The target is a putative PIN-family toxin component of a toxin-antitoxin system from unclassified Candidatus Kentron.

Target sequence: MNEPYRAVIDTNVLVAGLYSASGASHQILQWVEQGEIVPFLSTTLLFEYEELLRRKQNSLLLTDREIDDVLDGFCSLAETRNIHFLWRPQLSDPKDDHVLELAVAASVADIITHNVKDFSRASSFGVRVIRPAELLLTLRKLRRDTPRSSIPSGELPWVH

Starting minibinder: MSELVYIIYRYLDEIIQMVIKSPEFREELKKEVEKALNEVEKEKERKLLELFLDFLNIKSEEEYEEGEAFVDEFVYRIFFEEEEEEEEQ

A model of the two together, with the target as the first chain:
Amino acid sequence: MNEPYRAVIDTNVLVAGLYSASGASHQILQWVEQGEIVPFLSTTLLFEYEELLRRKQNSLLLTDREIDDVLDGFCSLAETRNIHFLWRPQLSDPKDDHVLELAVAASVADIITHNVKDFSRASSFGVRVIRPAELLLTLRKLRRDTPRSSIPSGELPWVH
Amino acid sequence: MSELVYIIYRYLDEIIQMVIKSPEFREELKKEVEKALNEVEKEKERKLLELFLDFLNIKSEEEYEEGEAFVDEFVYRIFFEEEEEEEEQ
Repeated sequence: MNEPYRAVIDTNVLVAGLYSASGASHQILQWVEQGEIVPFLSTTLLFEYEELLRRKQNSLLLTDREIDDVLDGFCSLAETRNIHFLWRPQLSDPKDDHVLELAVAASVADIITHNVKDFSRASSFGVRVIRPAELLLTLRKLRRDTPRSSIPSGELPWVH
Repeated sequence: MSELVYIIYRYLDEIIQMVIKSPEFREELKKEVEKALNEVEKEKERKLLELFLDFLNIKSEEEYEEGEAFVDEFVYRIFFEEEEEEEEQ
């Protein structure tokens, strides 16, 4: 109950949370900053974050410096895992399989994503996949029923 | 992209705040969305406006939480949903 929630945050959640402060993904990012959610990273996921943020930079209204700050913030807050899978159902979709592999390597962290269908294989590894709004509802119930621990805030670009 | 969809997308946070705070603004926006639905030609834009209209019709105590879910879905569809046949060339 008092353990921080362990998660792999898919890139579509990162983008949605950076674009709008009114959405569930934004609150997820705030909880990462507050230590309520511990994000897990691999080098592959970090590079995917950077690639997408720079590709969508103008639509997100982010400067290069703000993108760097987001990536640095995640590196500072995240637990990292090296991915050493030799099994392949092929990396036939190299854009998504590494997210599942990271969740497995992180001792079965949940995957937070809007694109649940792309992770249909997750249950065979015991990995849960959850949308941001669904997670937010669940965690708010737990916080209401459990005394909240004090968590230091950082200064991250998505915090107003 | 229709002008209304663009405005909703571009000013999303401000529009959500006004919808929550002002019943008059909400009702006027419903009228604009309904009008746009009669005129929209692209399927992606029609679905986005329908999603927004569903949110505008919510009157429950959970309006804030429903707004958070709407915003996330709207943004996800704008950034990640592709519609090849709806691009005008």

All structures and binding effects described here are computed, not measured.

## Trial 1

Changing the binder's Tyr9 to Met, Arg10 to Val and Asp72 to Ile is predicted to impair binding severely. The variant cannot be placed reliably. Asp72 normally hydrogen-bonds to the target's Ser25, His114 and the backbone of Ala24 and Ser25. An isoleucine side chain cannot do this, though the other edits may contribute.

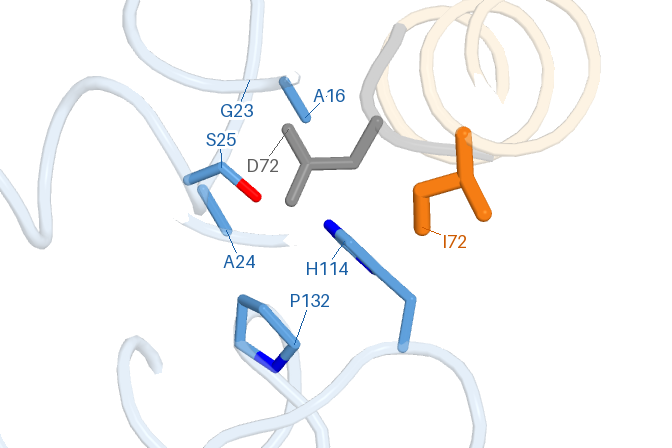
Asp72 to Ile near target Ala24, Ser25 and His114, with the old side chain gray, the new orange and the target blue. Throughout, dashed lines are the polar contacts of just the one model drawn; the description keeps to bonds found in a majority of the models.

## Trial 2

Glu68 to Gln, Tyr76 to Arg and Phe80 to Lys are together expected to hurt badly. No dependable pose emerges. The edits remove the charge that pairs with the target's Arg140 and put a charge where Phe80 meets its nonpolar Val15 and Leu52; either could be costly.

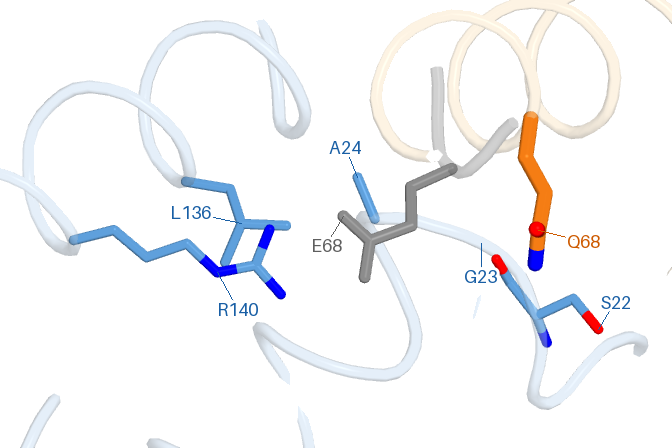
Glu68 to Gln, overlaid on the earlier pose, near target Ala24 and Arg140.

## Trial 3

Phe79 to Lys alone is predicted to be very harmful. The binder's position becomes uncertain. The ring lies against the target's Val15, Tyr19, Lys56, Ser59 and Leu60, a largely nonpolar patch with a positive neighbor that probably suits lysine poorly.

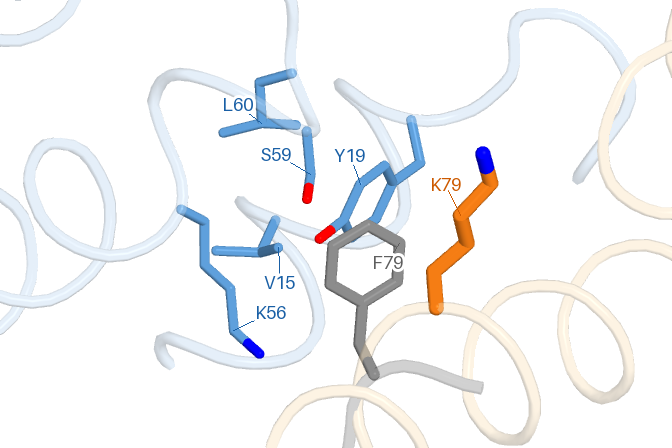
Phe79 to Lys among target Val15, Tyr19, Lys56 and Leu60.

## Trial 4

Arg10 to Tyr, Glu73 to Leu and Phe80 to Val are predicted to destabilize the complex greatly. Tyr10 still touches the target's Leu61, and position 73 makes no lasting contact either way. Val80 loses the ring's contacts with target Asn12, Val15 and Leu52, making it the likeliest culprit. Asp72 also loses its bond to the target's Ala24 backbone.

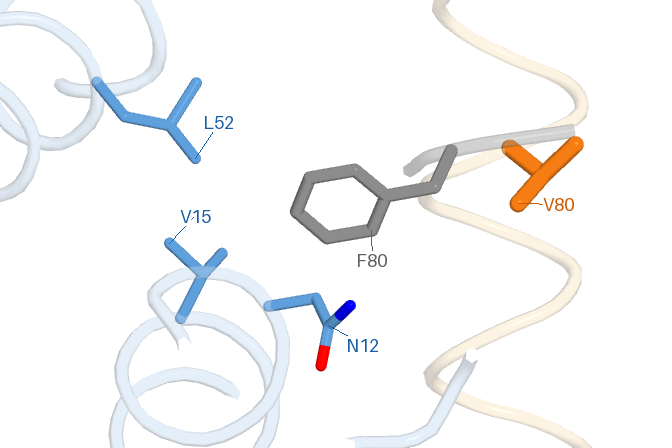
Phe80 to Val beside target Asn12, Val15 and Leu52.

## Trial 5

Ile16 to Arg is expected to hurt. Isoleucine only grazes the target's Ser22, whereas arginine hydrogen-bonds to its backbone. But the binder's Asp13 loses its own bond to that backbone and its contact with target Ala21, so the new interaction may displace a better one.

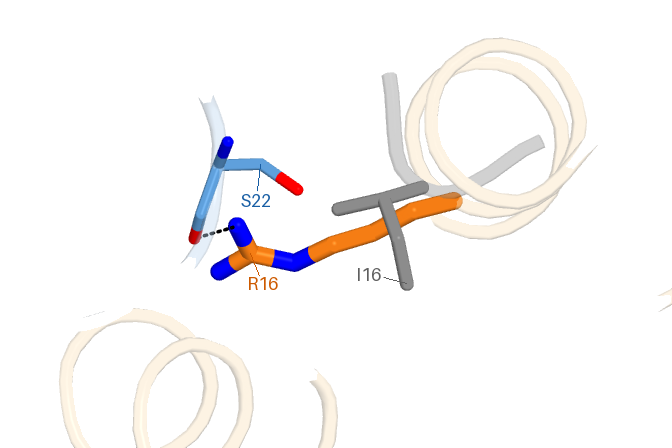
Ile16 to Arg next to target Ser22.

## Trial 6

Combining Asp72 to Ser, Tyr76 to His and Phe79 to Trp is predicted to impair binding sharply. The docking is unresolved. Serine may be too short for Asp72's hydrogen bonds and tryptophan too bulky for Phe79's site, but the effects cannot be separated.

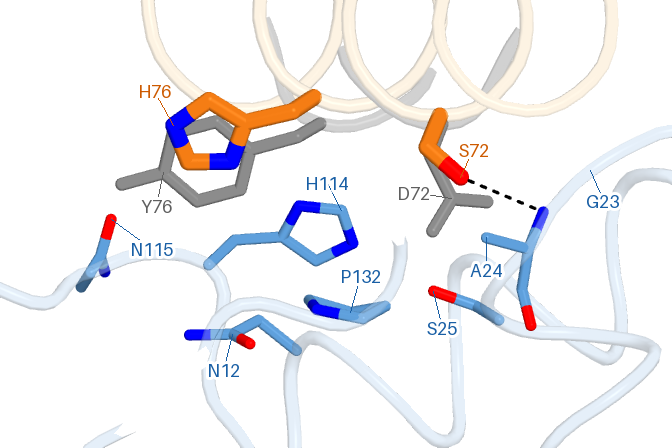
Asp72 to Ser and Tyr76 to His near target Asn12, Ser25 and His114.

## Trial 7

Tyr9 to Val, Asp13 to Ile and Glu68 to Asp are predicted to be highly harmful, leaving no trustworthy pose. Isoleucine cannot reproduce Asp13's hydrogen bonds to the target's Ser20–Ser22 loop, and the shorter Asp68 may struggle to reach target Arg140.

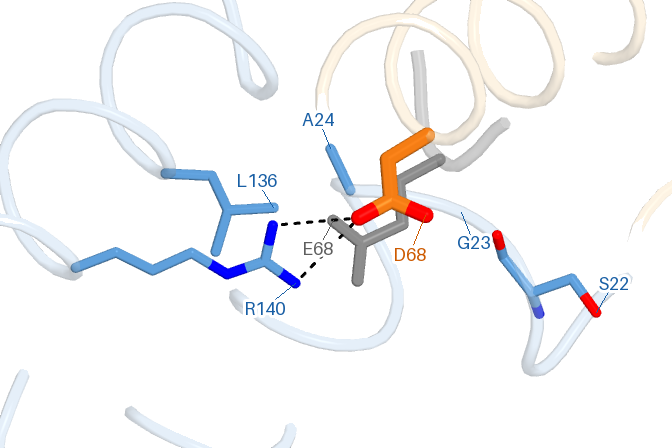
Glu68 to Asp near target Ala24 and Arg140.

## Trial 8

Leu12 to Ile, Asp13 to Glu and Asp72 to Glu are expected to hurt considerably. The model settles on no arrangement. Leu12 only brushes the target's Ser20, so suspicion falls on the lengthened acids, whose hydrogen bonds may depend on reach as well as charge.

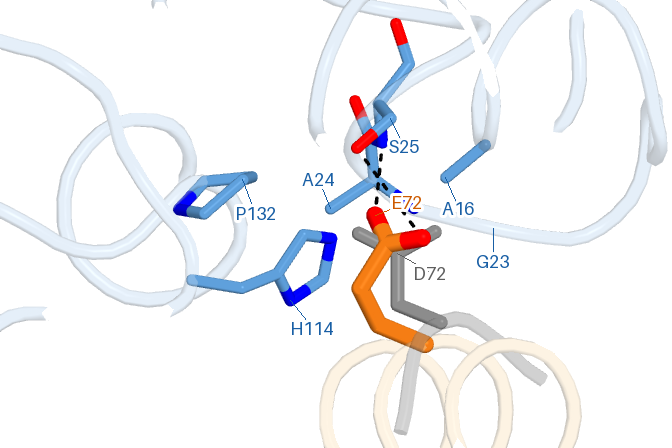
Asp72 to Glu near target Ala24, Ser25 and His114.

## Trial 9

Together, Arg10 to Phe, Phe79 to Tyr and Phe80 to Leu are predicted to impair binding. Position 10 lets go of the target's Leu61, Tyr79 loses its Val15 and Leu60, and Leu80 trades its Leu52 for Ala16. The binder's Tyr9 and Asp13 also lose hydrogen bonds, suggesting a looser fit overall.

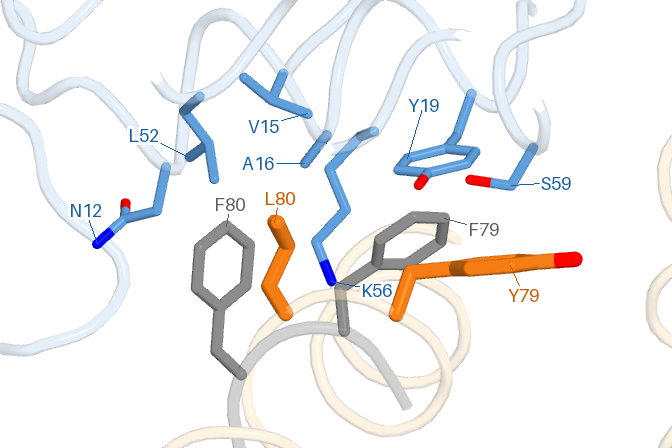
Phe79 to Tyr and Phe80 to Leu near target Val15, Tyr19 and Leu52.

## Trial 10

Tyr76 to Asp is predicted to be harmless, though no gain, and is not kept. Aspartate retains the contact with the target's His114 while losing Asn12. The ring here seems dispensable.

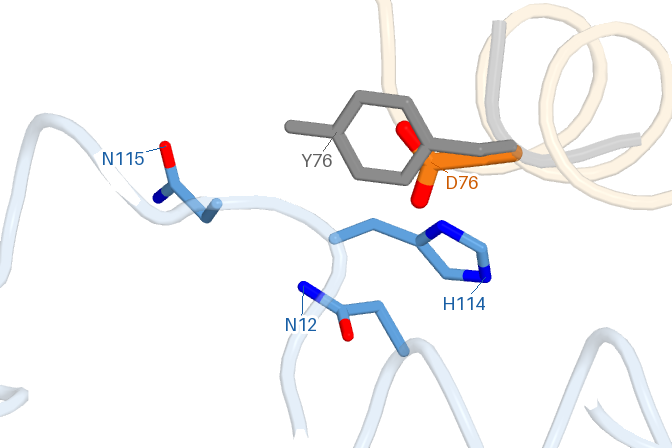
Tyr76 to Asp beside target Asn12 and His114.

## Trial 11

Phe79 to Leu is predicted to destabilize the complex. Leucine keeps the contact with the target's Tyr19 and the backbone hydrogen bond to its Lys56, but loses Val15, Ser59 and Leu60. Being nonpolar seems to help, since lysine fares worse, but leucine covers less of the site than phenylalanine.

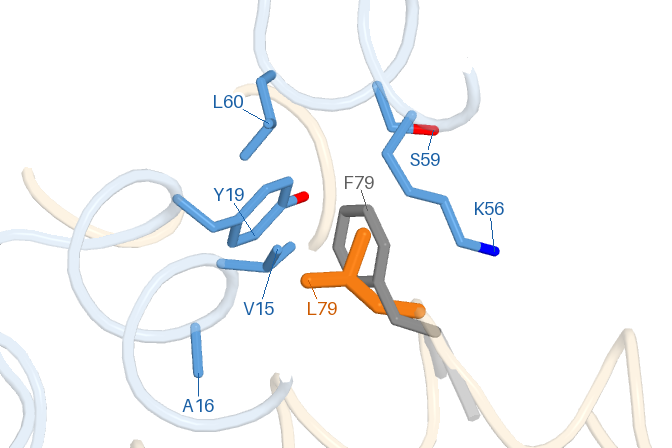
Phe79 to Leu among target Val15, Tyr19, Ser59 and Leu60.

## Trial 12

Glu65 to Ala, Glu68 to Tyr and Phe80 to Trp are predicted to be very harmful. Ala65 rests against the target's Leu137, Tyr68 adds its Ser22 and Leu136, and Trp80 keeps the old ring's partners. The salt bridge to target Arg140 disappears, which may matter, but the contacts hardly explain so large a drop.

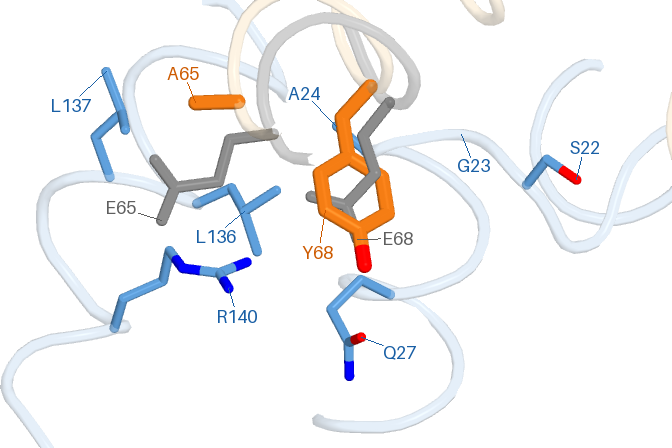
Glu68 to Tyr and Glu65 to Ala near target Leu136, Leu137 and Arg140.

## Trial 13

Leu12 to His, Tyr76 to Asn and Phe80 to Ile are expected to hurt greatly. No convincing complex forms in the model. Since position 76 tolerates aspartate, losing Phe80's reach toward the target's Leu52 is a more plausible cause, although His12 cannot be excluded.

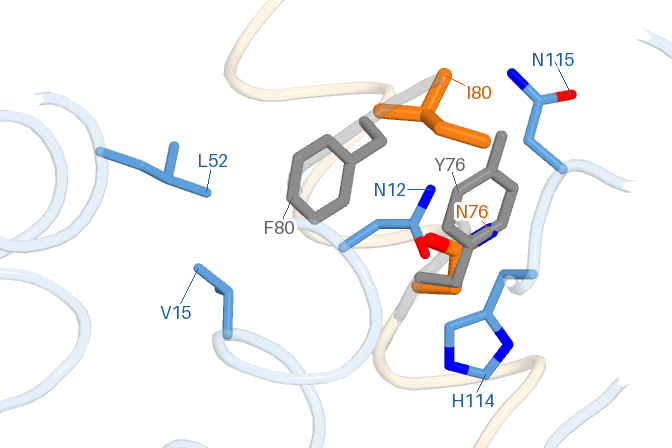
Tyr76 to Asn and Phe80 to Ile near target Asn12, Leu52 and His114.

## Trial 14

Val71 to Ile, Asp72 to Asn and Phe79 to Leu are predicted to destabilize the complex severely. The pose is again indeterminate. Leu79 alone does less damage, so added bulk at 71 or the lost charge at 72 probably contributes.

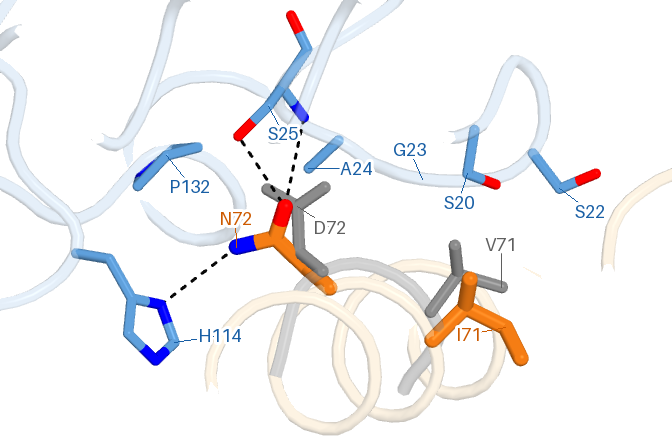
Asp72 to Asn and Val71 to Ile near target Ser22, Gly23 and Ser25.

## Trial 15

Val71 to Leu is predicted to impair binding strongly. Valine sits against the target's Ser22 and Gly23; leucine holds neither, and the binder's Glu68 loses its backbone hydrogen bond to target Ala24. The larger side chain probably pushes the helix off this loop.

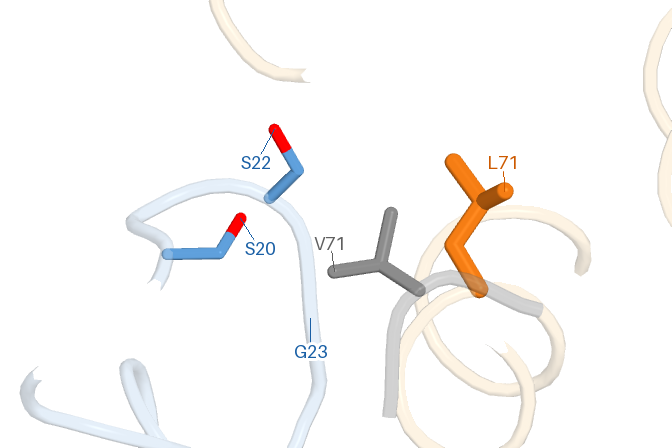
Val71 to Leu facing target Ser22 and Gly23.

## Trial 16

Val71 to Ala is predicted to improve binding, and the variant becomes the running best. Alanine keeps the contact with the target's Ser22 and gives up Gly23. Given leucine's result, this looks like a tight spot where less bulk lets the helix settle.

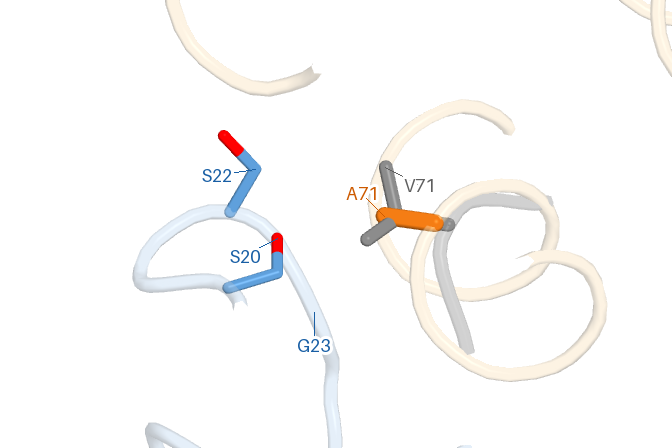
Val71 to Ala facing target Ser22 and Gly23.

## Trial 17

Added to Ala71, Tyr9 to Phe, Lys21 to Glu and Tyr76 to Ile are predicted to be helpful, and all carry forward in the new running best. Phe9 loses a hydrogen bond to the target's Ser59 backbone but keeps its interactions with Tyr19. The binder's position 21 stays out of steady contact. Ile76 retains target Asn12 and His114 and adds Ala16, a plausible source of the gain, though no edit is tested alone.

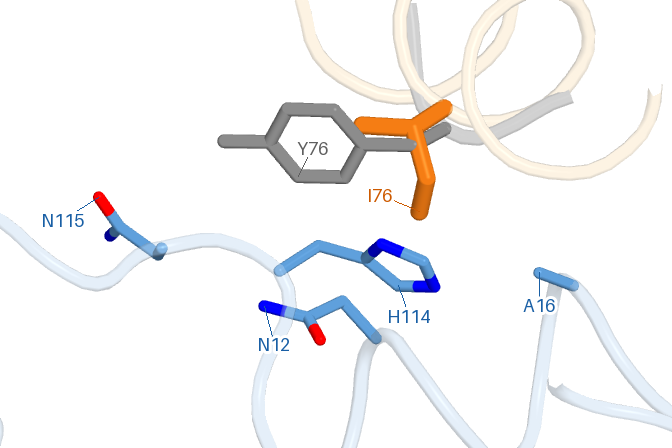
Tyr76 to Ile near target Asn12, Ala16 and His114.

## Trial 18

Glu68 to Met, Ala71 to Val and Asp72 to Glu are expected to hurt relative to the running best. Met68 loses the salt bridge to the target's Arg140, which the binder's Glu65 takes over, and the backbone bond to target Ala24. Val71 loses target Ser22. Glu72 keeps its bonds to target Ala24 and Ser25 but not to His114. Each loss could contribute.

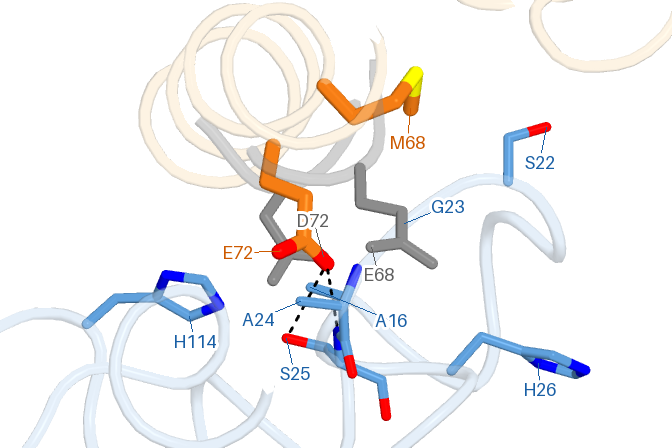
Asp72 to Glu and Glu68 to Met near target Ala24, Ser25 and His114.

## What the predictions favor

The best design overall comes from trial 17 and carries Tyr9 to Phe, Lys21 to Glu, Val71 to Ala and Tyr76 to Ile.

Final sequence: MSELVYIIFRYLDEIIQMVIESPEFREELKKEVEKALNEVEKEKERKLLELFLDFLNIKSEEEYEEGEAFADEFVIRIFFEEEEEEEEQ

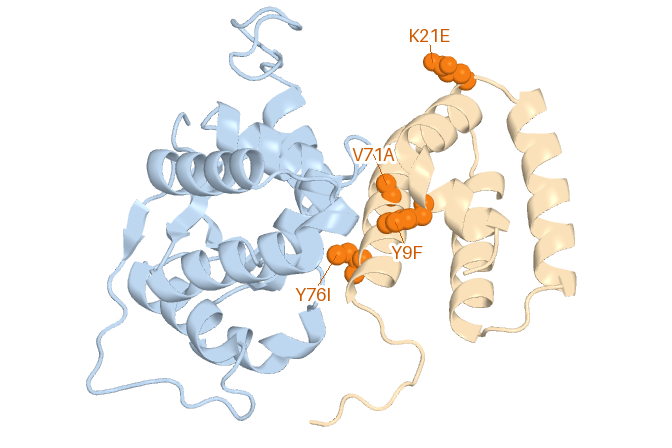
The final complex, with the target pale blue, the binder pale orange and the changed side chains as orange spheres.

The predictions favor a binder that grips the target's Ser20–Ser25 stretch with Asp13 and Asp72, while Glu68 pairs with target Arg140. Every variant replacing these acids fares worse, though always alongside other edits. Between Glu68 and Asp72, position 71 should be small, with alanine preferred.

Farther along that helix, the binder's Val75, Phe79 and Phe80 cover the surface around target Val15, Ala16, Tyr19, Leu52 and Leu60. Phenylalanine is best supported at 79, where single edits test it, and no replacement at 80 appears in an improved design. Position 76 is more forgiving, with isoleucine in the best design, which also keeps an aromatic residue at 9 against target Tyr19.

Avoid bulk at 71, lysine or leucine at 79, and arginine at 16, whose new hydrogen bond comes at Asp13's expense.